The target is a ribosomal protein eL8/eL30/eS12/Gadd45 domain-containing protein from unclassified Candidatus Bathyarchaeota.

Target sequence (possibly a single domain): MDVEKVIKSADTSGRMFLGSKKAMDAAKSGRAVVLILSSNCPPKTVNSVQRHAHLSNIPVCIYPSTSADLGMICGKPFSVSAVTIRSLSDQGLLQALERERDLAPEERK

Starting minibinder sequence: DDEYLERAVNSPDPVREVAYVLIEAVLNDYEESIRRIAEKLKEKFGDEAREKFRRVIEVAYEYLKEEAPPDEVEEFLKVARKVLEEL

The predicted pose of the binder on its target:
Amino acid sequence: MDVEKVIKSADTSGRMFLGSKKAMDAAKSGRAVVLILSSNCPPKTVNSVQRHAHLSNIPVCIYPSTSADLGMICGKPFSVSAVTIRSLSDQGLLQALERERDLAPEERK
Amino acid sequence: DDEYLERAVNSPDPVREVAYVLIEAVLNDYEESIRRIAEKLKEKFGDEAREKFRRVIEVAYEYLKEEAPPDEVEEFLKVARKVLEEL
């Protein structure tokens, strides 16, 4: 998954939220198309988000670098360990995420 | 993380850089981070720490009011002001 493309698409529409509190809320409510976590997101947070997102059939993507780098991708001067994508305008990206949603959770890991 | 905080306090603009650390802590609900940040400021800046922390809170608030729910922002301010008064 191209995390930078997804974030760029969501950012221009204001359909992106920052922080693990928002990501957990979205994982529990099912109100996201994808959740993105940094590689250095605390393991307790990762495990909990993944469990709830699995039950809500939301794909979770691990960004392969730090929360500082993820923050820079989001256009913020501060570190961001989790990003919630509520919706996307790019139909190709949305279709790719919908395919991931249809896969067994084991395959998404 | 203590490493990021250490870099922030030693930076050319410690108020702004420490505010970025504080914003991350609030958005991710990292417990005890507000108090640790204040303690690091006191260690680094001594008698100037209270005023610097007040400015840090102001910078963090400007970002948080757009990034966090209003009730979370209010709780952040309550805790941060309490820590400020103890500093």
């Amino acid at each position: 998954m191209d995390v930078e493309k997804v974030i760029k698409s969501a950012d221009t529409s204001g359909r992106m939220f920052l922080g693990s509190k928002k990501a957990m809320d979205a994982a529990k409510s099912g109100r996201a198309v994808v959740l993105i976590l940094s590689s250095n997101c605390p393991p307790k947070t990762v495990n909990s988000v993944q469990r709830h997102a699995h039950l809500s059939n939301i794909p979770v993507c691990i960004y392969p670098s730090t929360s500082a780098d993820l923050g820079m991708i989001c256009g913020k001067p501060f570190s961001v360990s989790a990003v919630t994508i509520r919706s996307l305008s790019d139909q190709g990206l949305l279709q790719a995420l919908e395919r991931e949603r249809d896969l067994a959770p084991e395959e998404r890991k | 993380d203590d490493e990021y905080l250490e870099r922030a306090v030693n930076s050319p603009d410690p108020v702004r850089e420490v505010a970025y650390v504080l914003i991350e802590a609030v958005l991710n609900d990292y417990e005890e981070s507000i108090r640790r940040i204040a303690e690091k400021l006191k260690e680094k800046f001594g008698d100037e720490a209270r005023e610097k922390f007040r400015r840090v809170i102001e910078v963090a608030y400007e970002y948080l009011k757009e990034e966090a729910p209003p009730d979370e922002v209010e709780e952040f301010l309550k805790v941060a002001r309490k820590v400020l008064e103890e500093l």

Nothing here is measured: the structures are predictions, and each change in binding reflects how a model scores the variant's interface.

What happens when E67K reverses a charge in the binder's fourth helix?

Result: Predicted affinity falls, and the starting design remains the current lead. Binder E67 forms a salt bridge with target K76. A lysine would put two positive charges side by side, a plausible reason for the loss, although the model cannot place this variant reliably enough to show its contacts.

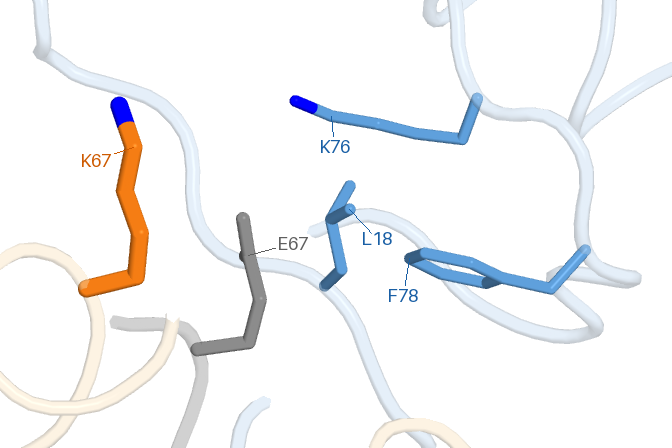
E67K with target L18, K76 and F78, showing the old side chain in gray, the new one in orange and target residues in blue. Throughout, dashed lines are the polar contacts of just the one model drawn; a bond that most other predictions lack is treated as absent in the text.

What does I23V+D29G do, trimming side chains in the binder's second helix and the loop after it?

Result: The pair is expected to enhance affinity greatly, and this variant becomes the current lead. Binder V23 rests against target F78, as isoleucine did. D29 lay against target K21, which glycine only grazes. The contacts don't explain so large a gain. Valine may fit better, or glycine may let the loop turn more easily, but neither mutation is tested alone.

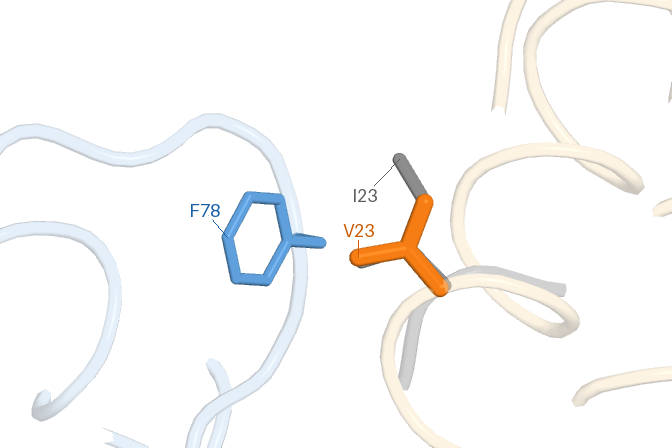
I23V beside target F78.

How does V23N+L27T, which makes two positions in the second helix polar, fare?

Result: It is computed to be highly unfavorable and is dropped. In the current lead, binder V23 and L27 both contact target F78, and L27 also meets target L18 and shares a backbone hydrogen bond with target K21. The variant has no dependable modelled arrangement. Asparagine and threonine probably make a poorer surface for a phenylalanine ring, though their effects cannot be separated.

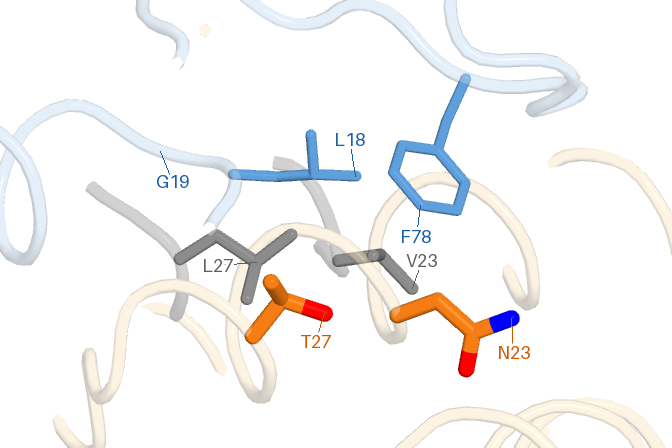
V23N+L27T with target L18, G19 and F78.

What about Y4H+E67L, in the binder's first and fourth helices?

Result: This variant is inferior by the score, so the current lead stands. Binder position 4 is peripheral, brushing target N40 as tyrosine and target S79 as histidine. L67 settles against target F78 but gives up the glutamate's contact and salt bridge with target K76. That may be a poor trade, although Y4H could contribute too.

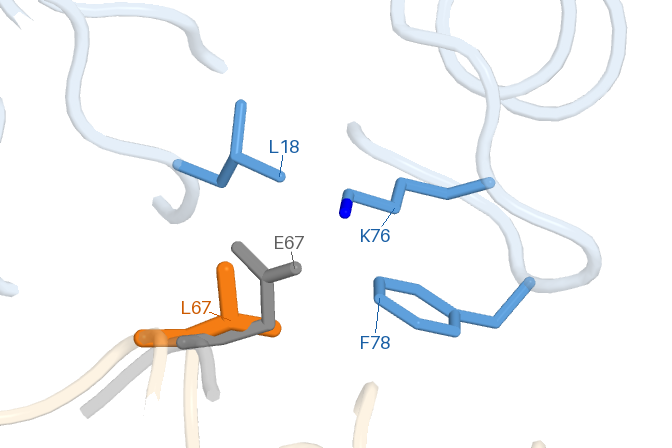
E67L among target L18, K76 and F78.

How does the binder's loop respond to Y30R?

Result: The mutation is expected to reduce affinity and is not kept. Binder Y30 lightly touches target S20, P42 and T45, whereas arginine finds no lasting partner. Even glancing contacts from an aromatic ring may be useful, or the tyrosine may help shape the loop.

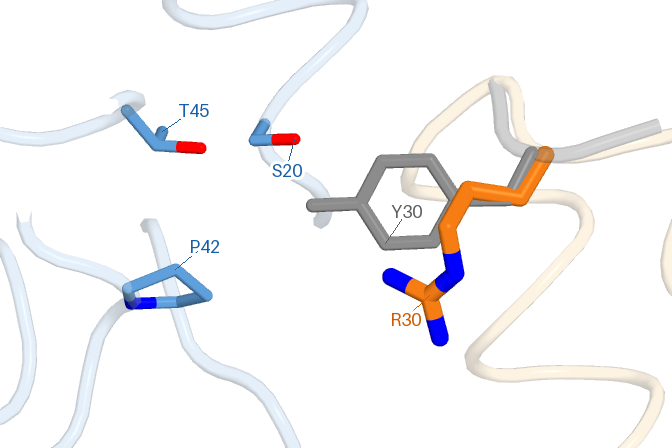
Y30R near target S20, P42 and T45.

What comes of N28D, swapping an amide for an acid at the end of the second helix?

Result: Predicted affinity rises, and N28D joins the current lead. Binder N28 already hydrogen bonds to target S20, including its backbone. D28 preserves those bonds and also reaches target S81. Aspartate is nearly the same shape as asparagine, but its charged carboxylate is a stronger hydrogen bond acceptor, which likely suits this cluster of hydroxyl and backbone groups.

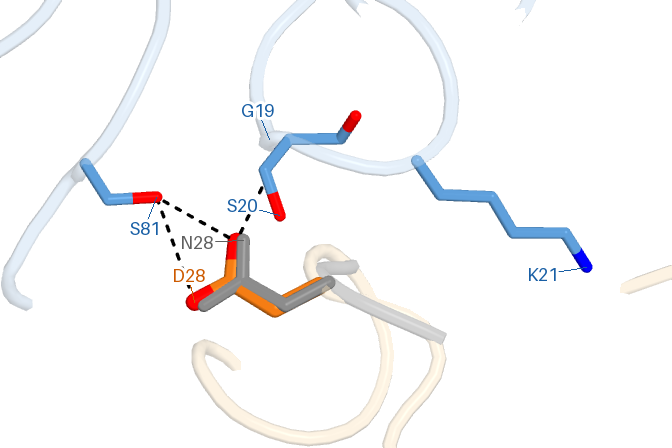
N28D with target G19, S20, K21 and S81.

What is the effect of A68L+K78R, in the loop after the fourth helix and in the fifth helix?

Result: The combination is predicted to be advantageous, and both mutations are carried forward. Binder A68 had no consistent contact, while leucine just reaches target K22. Neighboring binder P69 loses its own contact with that lysine. Binder position 78 has no steady target partner before or after. These small shifts offer no clear explanation, and neither mutation can be given the credit.

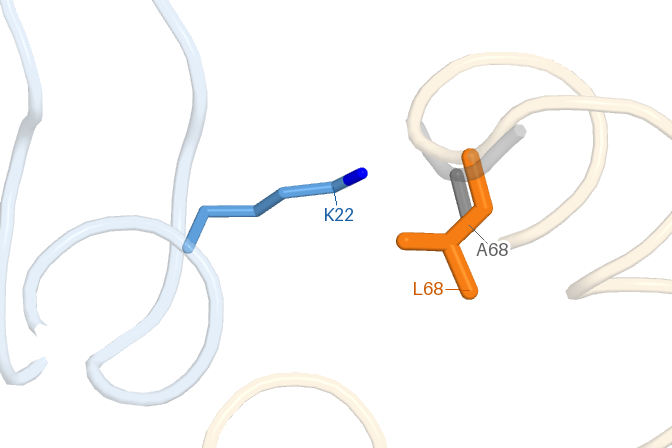
A68L next to target K22.

What if E24L+E67A replaces glutamates in the second and fourth helices with nonpolar residues?

Result: The change is computed to be unfavorable, and both glutamates stay. Binder L24 still lies against target S79. A67 keeps contact with target L18 and adds a backbone hydrogen bond to it, but loses the salt bridge to target K76. Nearby, binder E66 takes over that bridge, while binder L68 and P69 settle against target K22 and F17, respectively. New contacts evidently do not guarantee a better prediction, and either mutation could carry the cost.

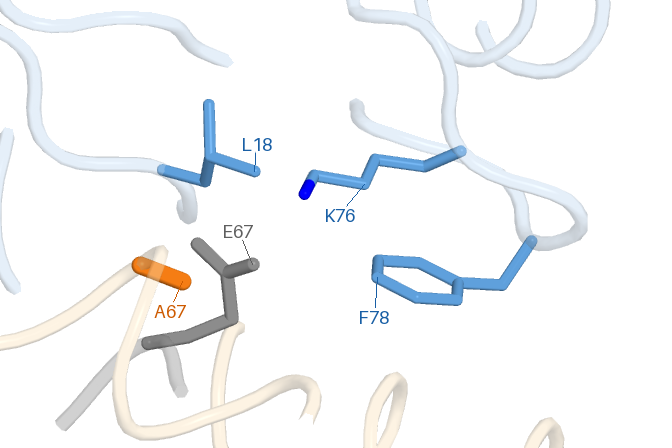
E67A alongside target L18, K76 and F78.

And if the same positions become polar but neutral, with E24S+E67Q?

Result: The pair is predicted to be tolerated, scoring about level with the current lead, which is retained. Binder S24 stays against target S79 and gains a hydrogen bond to its backbone. Q67 only skims target L18, K76 and F78. The new bond might offset the missing salt bridge, or both mutations might matter little. Either way, the bridge appears dispensable in this setting.

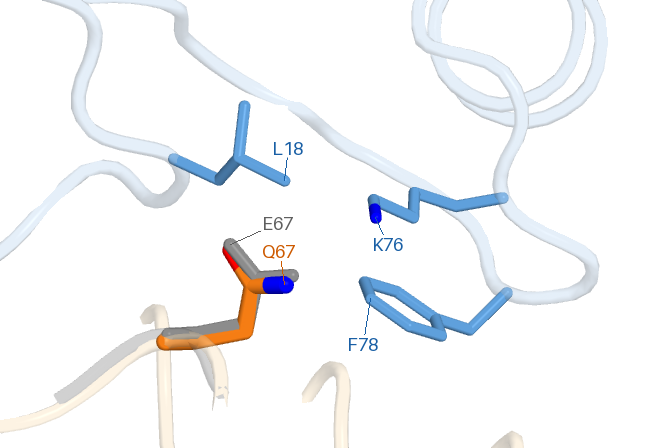
E67Q with target L18, K76 and F78.

How do two loop mutations, Y30E+L68Y, play out?

Result: Predicted affinity falls steeply, and neither is adopted. Binder E30 loses the tyrosine's faint contacts with target P42 and T45, while Y68 sits more fully against target K22 than leucine did. Since Y30R also lowered predicted affinity, losing the ring at position 30 is a reasonable suspect, but extra bulk at 68 may share the blame.

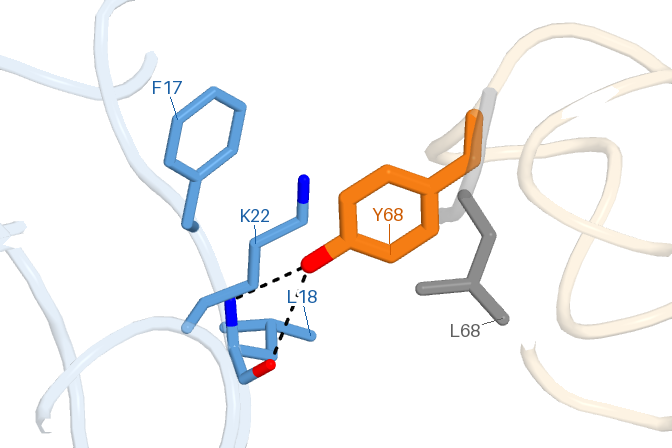
L68Y near target F17, L18 and K22.

Does shortening an acidic side chain in the second helix, E24D, make a difference?

Result: The variant is inferior by the score, so E24 remains. Both residues contact target S79 and carry the same charge, leaving no obvious cause. Glutamate's longer reach may matter, as may aspartate's lower tendency to form a helix.

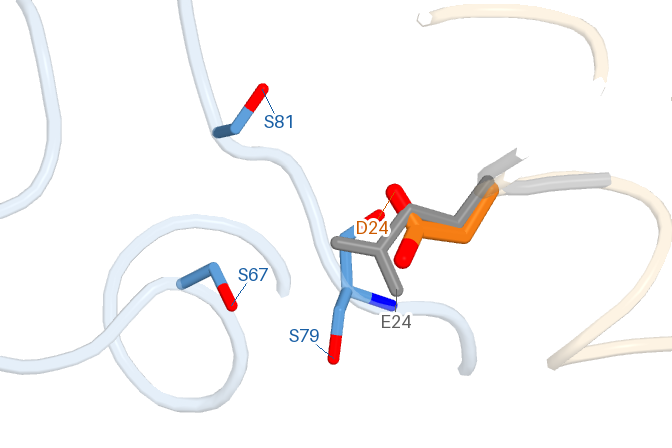
E24D with target S67, S79 and S81.

What happens when that mutation is paired with a leucine in the loop, as E24D+G29L?

Result: This is predicted to be severely damaging, and the current lead is unchanged. Binder E24 normally meets target S79 and G29 grazes target K21, but the variant's position on the target is too uncertain to interpret. The drop exceeds that of E24D alone, which points to an added cost from G29L. The loop may need glycine's small size or backbone freedom.

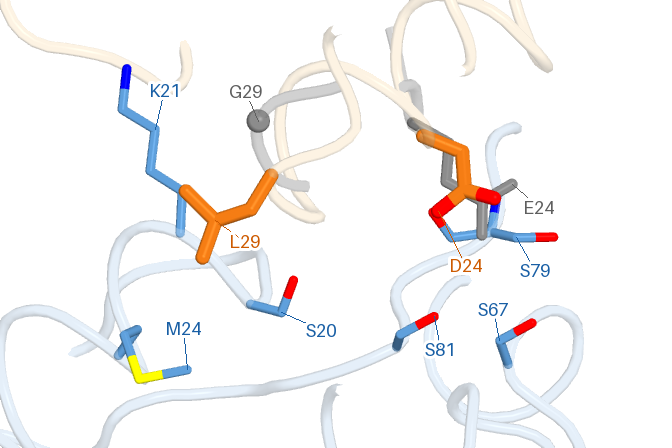
E24D+G29L with target S20, K21, M24, S67, S79 and S81.

Where does D28N+Y63V lead, restoring the original asparagine and shrinking a side chain in the fourth helix?

Result: It is expected to reduce affinity sharply and is set aside. Binder N28 keeps the aspartate's hydrogen bonds to target S20 and S81, suggesting that the earlier benefit of D28 involves charge and not simply reaching S81. Binder Y63 spans target P77 and F78, while valine contacts only F78. Aromatic rings often stack well on proline, so both mutations plausibly contribute.

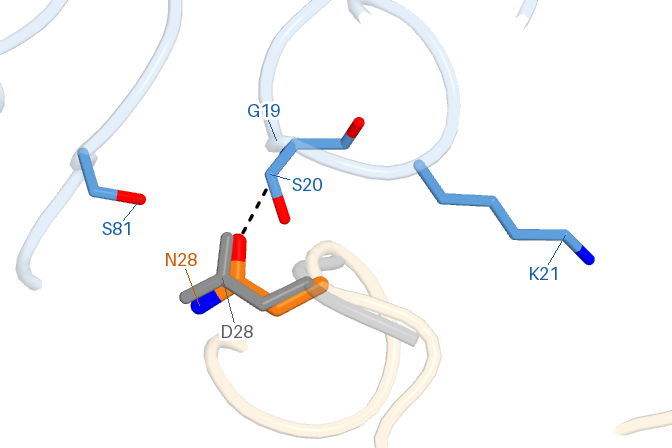
D28N among target G19, S20, K21 and S81.

What do aromatic residues in the loop and the fourth helix, G29W+E67Y, bring?

Result: The variant is far inferior by the score and goes no further. The model finds no trustworthy placement, so the new contacts are unknown. Tyrosine cannot reproduce binder E67's salt bridge to target K76, and tryptophan adds considerable bulk near target K21. As with G29L, crowding or strain in the loop is a possible cause.

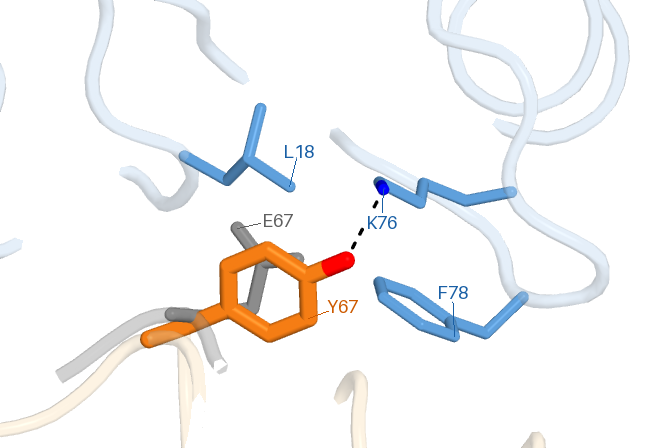
E67Y beside target L18, K76 and F78.

How about V23M+Y63S, lengthening a side chain in the second helix and shortening one in the fourth?

Result: The pair is computed to be strongly unfavorable, leaving the current lead in place. Binder M23 still contacts target F78, but S63 loses target P77 and scarcely reaches F78. This echoes the Y63V variant and suggests that the tyrosine's broad face matters, though neither variant changes position 63 alone.

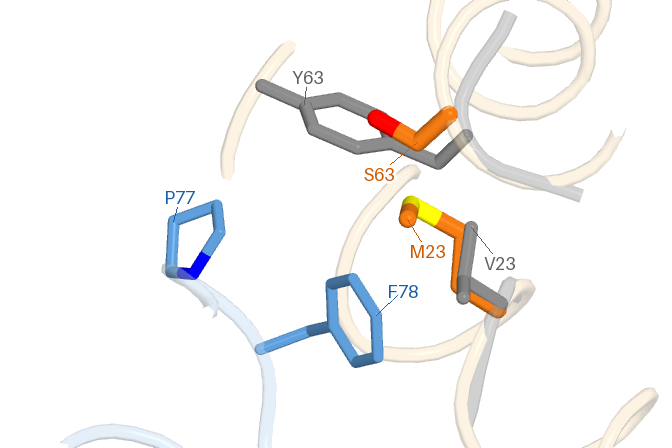
V23M+Y63S with target P77 and F78.

What follows from E24L+L68W, in the second helix and the loop after the fourth?

Result: Predicted affinity falls a long way, and the mutations are discarded. Binder L24 maintains contact with target S79. W68 lies against target K21, whereas leucine brushed target K22, and binder E31 gains a salt bridge to target K21. These contacts don't account for the loss. Both variants with an aromatic residue at 68 score poorly, as do both with E24L, but each carries another mutation.

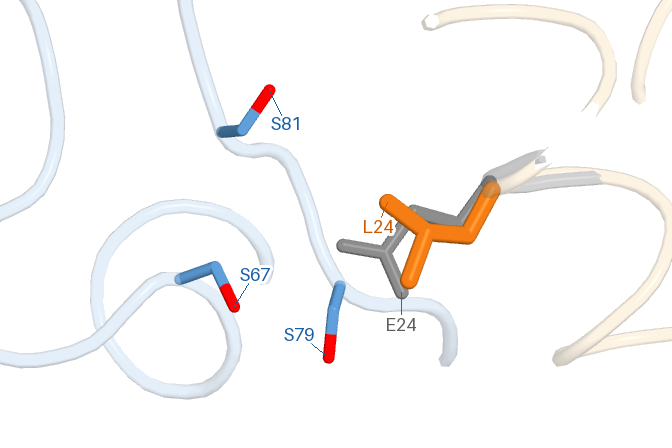
E24L near target S67, S79 and S81.

The best design overall is I23V+N28D+D29G+A68L+K78R. It is far superior to the starting design by the score, and its interface is modelled with confidence.

Final sequence: DDEYLERAVNSPDPVREVAYVLVEAVLDGYEESIRRIAEKLKEKFGDEAREKFRRVIEVAYEYLKEELPPDEVEEFLRVARKVLEEL

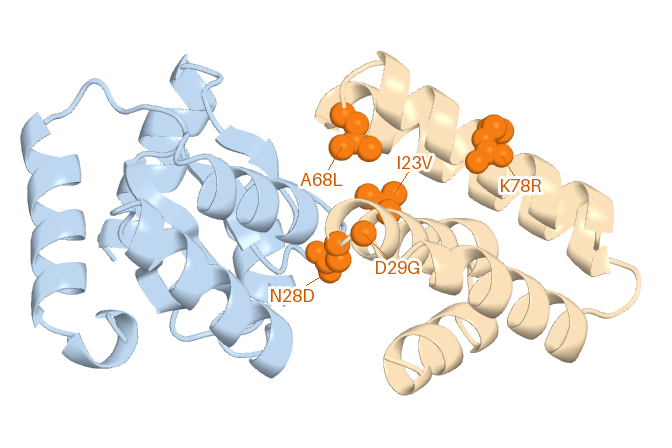
The final complex, with the target in pale blue, the binder in pale orange and side chains that differ from the start as orange spheres.

For this target, the predictions favor a binder that covers target P77 and F78 with aromatic and aliphatic side chains. Binder Y20 and Y63 contact both residues, and V23 and L27 add to the cover of F78. Next to this patch is a polar anchor: the backbone of binder L27 hydrogen bonds with target S20 and K21, and binder position 28, where aspartate is preferred to asparagine, engages target S20 and S81.

Glutamates supply the other main contacts, with binder E24 against target S79, E67 against target L18 and paired with target K76, and E72 paired with target K22. Serine at 24 with glutamine at 67 is a comparable alternative. In the binder's loops, the predictions favor glycine at 29, tyrosine at 30 and leucine at 68, bearing in mind that G29 arrived with V23, and L68 with R78.

Single mutations argue against lysine at binder position 67, arginine at 30 and aspartate at 24. With less certainty, since the evidence comes from paired mutations, the predictions also discourage polar residues at 23 and 27, small ones at 63, bulky ones at 29, aromatics at 68, and hydrophobic replacements at 24 and 67.